Client: The target is the cyanobacterial circadian clock protein KaiA: MRTADRQALLQQLKLDYSHILINYFTPDAPSPEKIDKFINALFCANIPVPQIIEMHMELIDEFSVQLKLEGLSDDTLLDYRLTLIDILAHLCELYRRSVPK

The starting antibody Fv, numbered sequentially along each chain, is: VH: DVQLQESGPSLVKPSQTLSLTCSVTGDYVHILLWSWIRKFPGNRLEYMGYVTRNGKPNYNPSLKSRISITRDTSKNQYYLDLNSVTTEDTATYYCANPILGYWGQGTLVTVSA VL: DIVLTQSPATLSVTPGNSVSLSCRASQSVESYLHWYQQKSHESPRLLIKAATTRVSGIPSRFSGSGSGTDFTLSINSVETEDFGMYFCQQLYTKHLTFGGGTKLEIK

Consultant: All structures, and all verdicts on whether binding rises, falls or holds, are computed rather than measured.

Client: The first round makes heavy L32K and T52N. Heavy Leu32 rests against target Phe63, while heavy Thr52 has no steady contact. Is binding better or worse?

Consultant: Better, by prediction, so both edits carry forward. Heavy Lys32 still touches target Phe63 and adds a salt bridge to Glu62, while heavy Asn52 hydrogen-bonds to target Glu70. Partnering these acids probably helps, though either edit could be responsible.

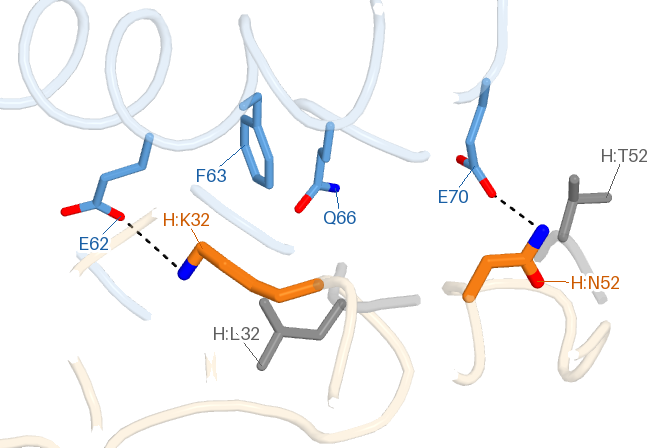
Heavy L32K and T52N near target Glu62, Phe63 and Glu70, with old side chains gray, new ones orange and target residues blue. Here and below, any dashes link polar atoms that lie close in one sampled model; the discussion ignores those that don't recur across predictions.

Client: Heavy His30 only grazes target His19. What happens to binding with heavy H30D?

Consultant: It is predicted to rise, and the edit stays. Heavy Asp30 packs against target His19 and hydrogen-bonds to it, suggesting that a carboxylate suits this ring better than another histidine does.

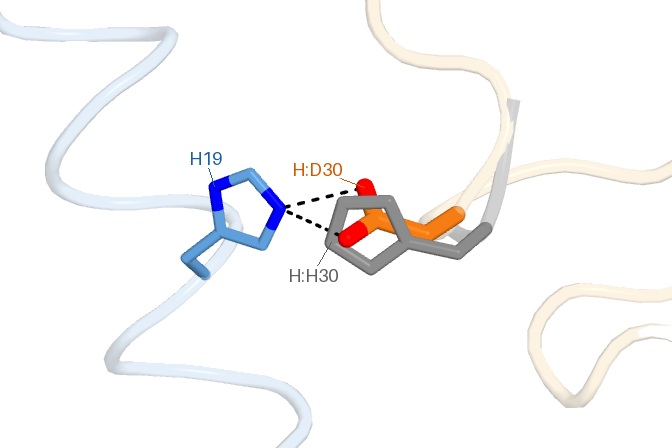
Heavy H30D beside target His19.

Client: Heavy D30H and K32L replace the partners of target His19 and of Glu62 and Phe63, respectively. Does that hurt?

Consultant: Yes, predicted binding falls sharply, so neither is kept. Both restored residues make backbone hydrogen bonds to target Gln66, and the leucine touches target Phe63 and Leu67. That apparently cannot replace the lost bonds to target His19 and Glu62.

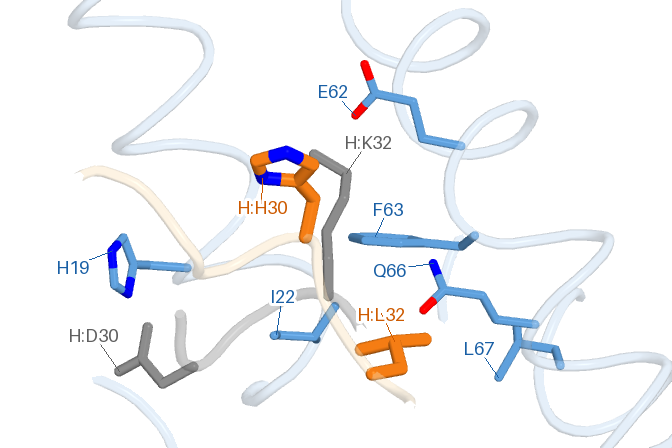
Heavy D30H and K32L around target His19, Glu62, Phe63 and Gln66.

Client: Next come heavy I31V, N54K and L100N. Heavy Ile31 contacts target His19, Ile22 and Gln66, heavy Asn54 has no steady partner, and heavy Leu100 lies against target Glu62. Does the grip weaken or strengthen?

Consultant: It strengthens in the model, and all three join the best design so far. Heavy Val31 keeps those contacts and adds target Phe63. Heavy Asn100 hydrogen-bonds to the backbone of target Glu62, which a leucine side chain cannot do. Either could explain the gain, while heavy Lys54 makes no steady contact.

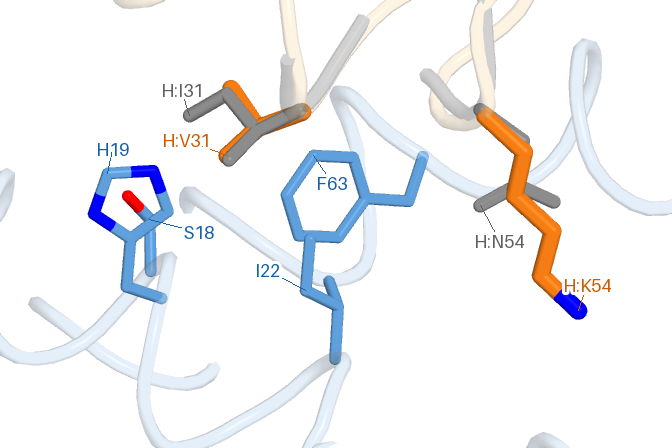
Heavy I31V and N54K, with target His19, Ile22 and Phe63.

Client: Now take heavy N52S and N100D with light Y32R. The asparagines bond to target Glu70 and Glu62, and the tyrosine covers target Val65 and Lys68. Better or worse?

Consultant: Far worse, as predicted, and the set is dropped. Heavy Ser52 hardly reaches target Glu70, heavy Asp100 sits near target Glu62, and light Arg32 only skims target Lys68. Lost hydrogen bonds, lost packing and repulsion between like charges may all contribute.

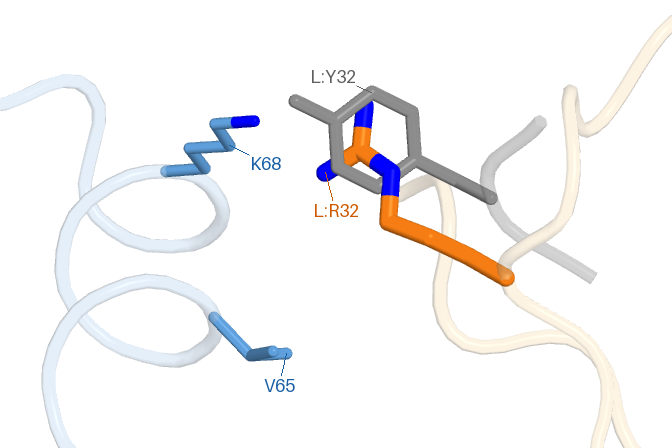
Light Y32R beside target Val65 and Lys68.

Client: Light Lys94 leans on target Leu69. What does light K94L do to binding?

Consultant: Predicted binding goes down, so the lysine stays. Light Leu94 still touches target Leu69. Heavy Leu33 and Tyr50 lose hold of target Glu70, which may outweigh gains elsewhere, including a salt bridge from heavy Arg53 to that same acid.

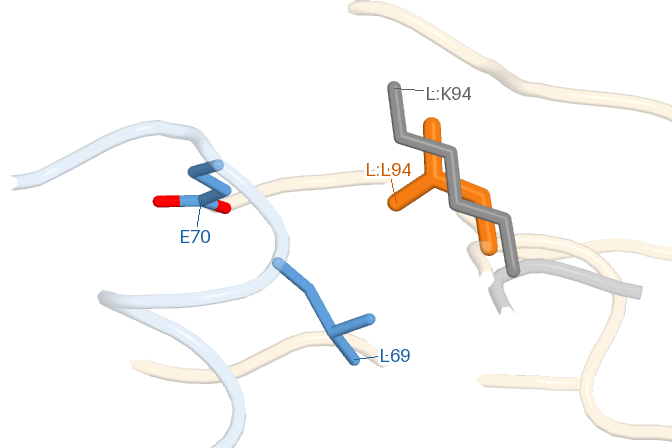
Light K94L near target Leu69 and Glu70.

Client: Heavy Asn100 bonds to the backbone of target Glu62, and light Tyr92 holds target Lys68 through packing and a backbone hydrogen bond. Do heavy N100T and light Y92K hurt?

Consultant: Yes, modelled binding weakens, and both are discarded. Heavy Thr100 keeps the packing but loses the hydrogen bond. Light Lys92 does the reverse and brings positive charge toward target Lys68. Either change could be the cost.

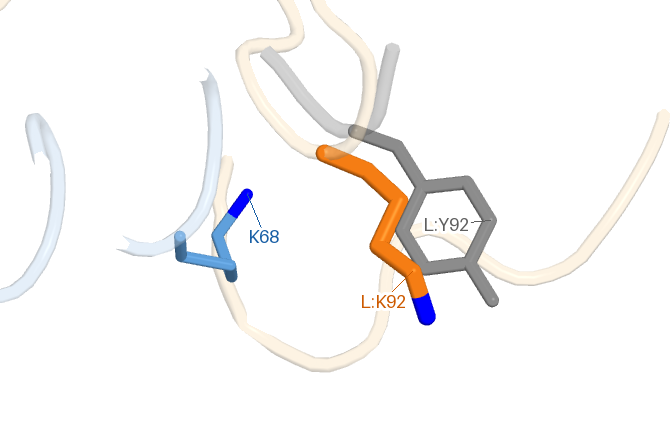
Light Y92K beside target Lys68.

Client: This round combines heavy N52L and Y102P with light Y92D. Heavy Asn52 bonds to target Glu70, heavy Tyr102 brushes target Glu62, and light Tyr92 holds target Lys68. Is the grip weaker or stronger?

Consultant: Weaker, by prediction, so none carries forward. Light Asp92 gains a salt bridge to target Lys68, but heavy Leu52 meets target Glu70 without a hydrogen bond, and heavy Pro102 has no steady contact. The lost bond or a proline-constrained loop could be responsible.

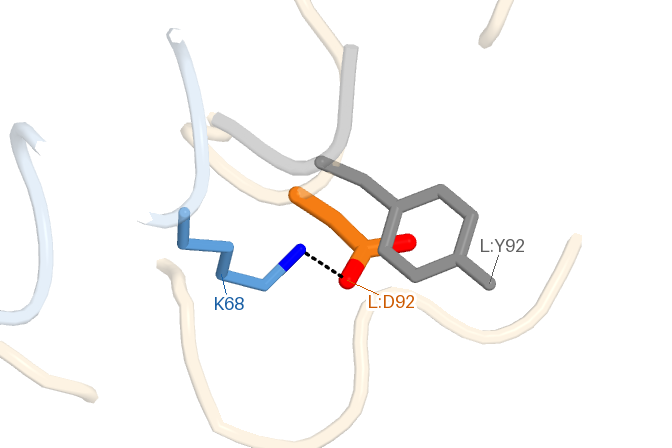
Light Y92D beside target Lys68.

Client: Heavy Gly26 grazes target Leu15, while heavy Leu33 touches target Gln66, Leu69 and Glu70. Do heavy G26Q and L33V leave binding better or worse?

Consultant: Neither; predicted binding is about equal, and the best design so far stands. Heavy Gln26 only skims target Gln11 and Leu15. Heavy Val33 gives up target Leu69 and Glu70 but keeps its packing and backbone bond to Gln66, perhaps the more important contact.

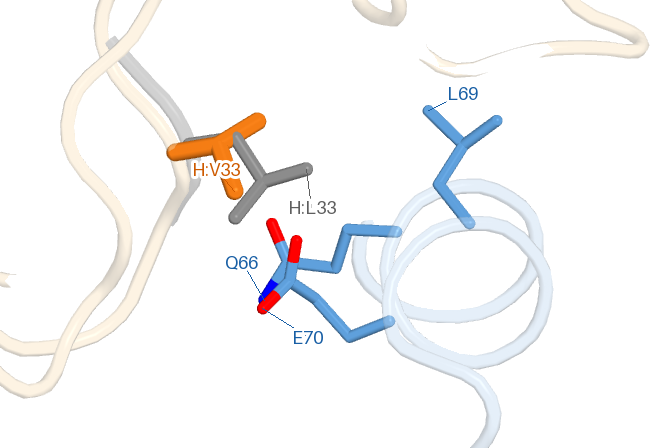
Heavy L33V near target Gln66, Leu69 and Glu70.

Client: What happens with light Y92D alone, replacing the ring that rests on target Lys68?

Consultant: Binding is expected to stay put, and the tyrosine is retained. Light Asp92 keeps the backbone bond and trades packing for a salt bridge, apparently an even exchange. That points to heavy N52L or Y102P as the liability in the earlier combination.

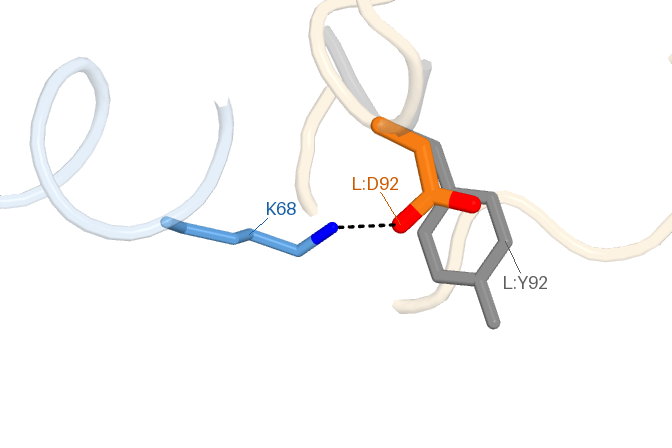
Light Y92D and target Lys68.

Client: Light Leu96 sits against target Leu69. Does light L96Q hurt?

Consultant: No, computed binding is essentially unchanged, though the edit is not adopted. Light Gln96 hardly reaches target Leu69, and light Leu91 leaves target Val65, so these contacts seem to contribute little.

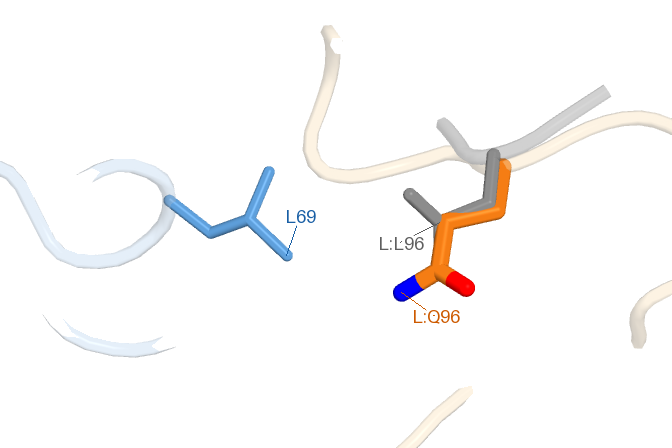
Light L96Q beside target Leu69.

Client: Heavy Asn52 packs against target Glu70 and hydrogen-bonds to it. Does heavy N52K loosen or tighten the grip?

Consultant: It loosens the predicted grip, so asparagine stays. Heavy Lys52 forms a salt bridge to target Glu70, while heavy Lys32 loses touch with target Gln66. A compact amide may fit better here than a long, charged side chain that is costly to immobilize and strip of water.

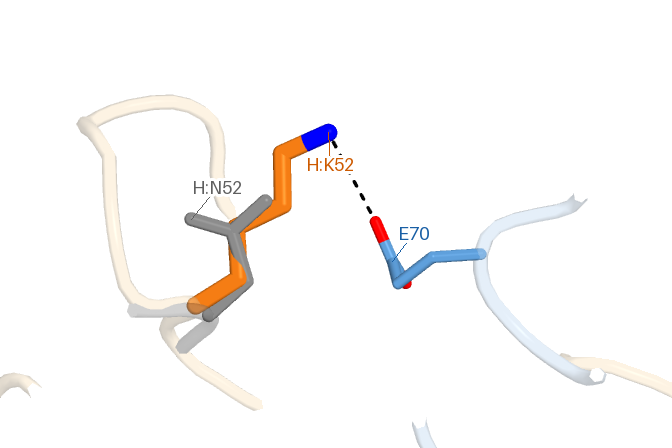
Heavy N52K beside target Glu70.

Client: Consider heavy Y102W with light Y32W and L96Y. Heavy Tyr102 brushes target Glu62, light Tyr32 covers target Val65 and Lys68, and light Leu96 touches target Leu69. Better or worse?

Consultant: Worse in the model, and all are dropped. Heavy Trp102 presses on target Glu62 and light Trp32 keeps the tyrosine's partners, but light Tyr96 has no steady contact. Heavy Val31 also loses target Phe63, so the added bulk may shift how the binder sits.

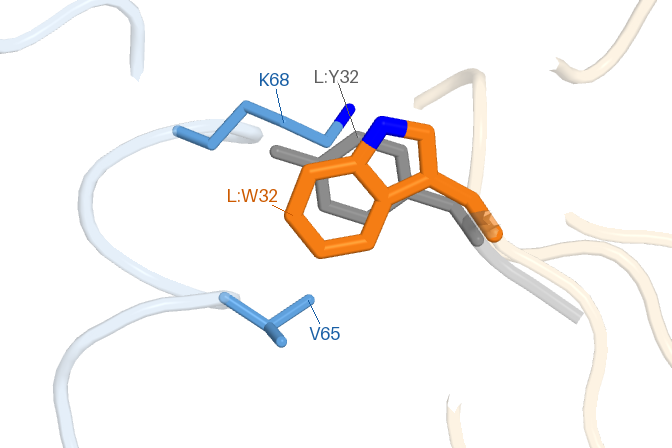
Light Y32W beside target Val65 and Lys68.

Client: Heavy Val31 contacts target His19, Ile22, Phe63 and Gln66, and light Leu91 touches target Val65. What happens with heavy V31I and light L91D?

Consultant: Predicted binding drops, and neither is kept. Heavy Ile31 loses target Phe63, while light Asp91 sets a charge against the target's nonpolar Val65. Both are plausible costs, but this round cannot separate them.

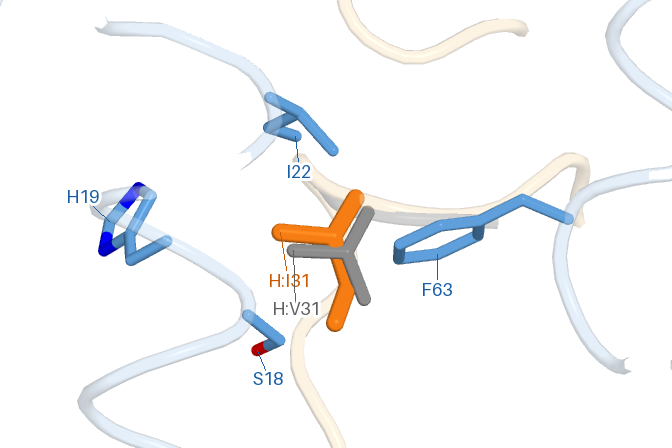
Heavy V31I near target His19, Ile22 and Phe63.

Client: Heavy Arg53 and light Thr93 only graze target Ile22 and Leu69, respectively. Do heavy R53T and light T93D hurt?

Consultant: No, predicted binding is about the same, and the best design so far stands. Heavy Thr53 skims target Gln66, and light Asp93 skims target Leu69. Both positions seem peripheral, though it is unclear why heavy Lys32 and Leu33 can lose interactions with target Gln66 at no evident cost.

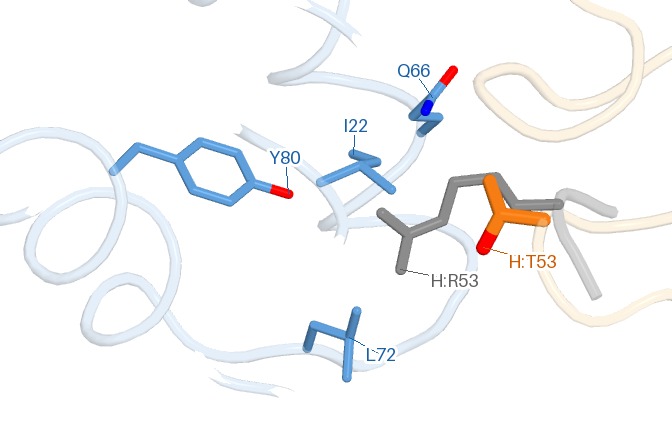
Heavy R53T with target Ile22, Gln66, Leu72 and Tyr80.

Client: Which design is best overall?

Consultant: The one from round four, with heavy H30D, I31V, L32K, T52N, N54K and L100N and an unchanged light chain. Its interface is confidently modelled, and it is predicted to bind far better than the start.

Its sequence is: VH: DVQLQESGPSLVKPSQTLSLTCSVTGDYVDVKLWSWIRKFPGNRLEYMGYVNRKGKPNYNPSLKSRISITRDTSKNQYYLDLNSVTTEDTATYYCANPINGYWGQGTLVTVSA VL: DIVLTQSPATLSVTPGNSVSLSCRASQSVESYLHWYQQKSHESPRLLIKAATTRVSGIPSRFSGSGSGTDFTLSINSVETEDFGMYFCQQLYTKHLTFGGGTKLEIK

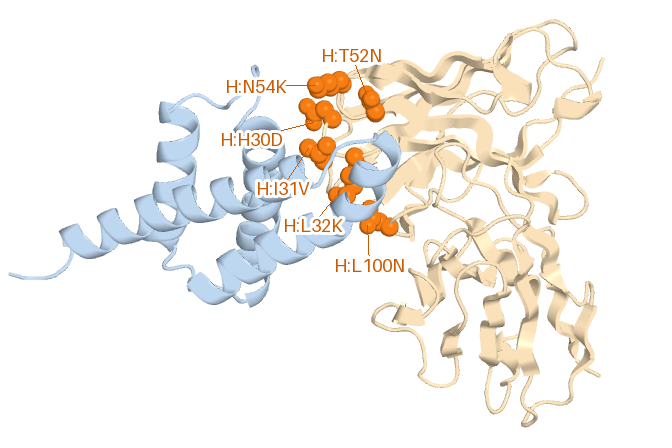
The final complex, with the target pale blue, the binder pale orange and side chains that differ from the start as orange spheres.

Client: What does this target want from a binder?

Consultant: The predictions favor well-fitted polar partners along its helices. The clearest case is aspartate at heavy 30 for target His19. Grouped edits support lysine at heavy 32 for target Glu62 and Phe63, asparagine at heavy 100 for the backbone of target Glu62, and valine at heavy 31 against target His19, Ile22 and Phe63. At heavy 52, facing target Glu70, they favor asparagine even over a salt-bridging lysine.

Around these, the favored design keeps backbone bonds from heavy 31 and 33 to target Gln66, light Tyr32 over target Val65 and Lys68, and light Lys94 by target Leu69. Light 92 accepts tyrosine or aspartate.

The predictions disfavor leucine at light 94. Less certainly, since the edits come in groups, they also disfavor like charges near target Glu62 or Lys68, an acid against target Val65, and several bulkier aromatics at once.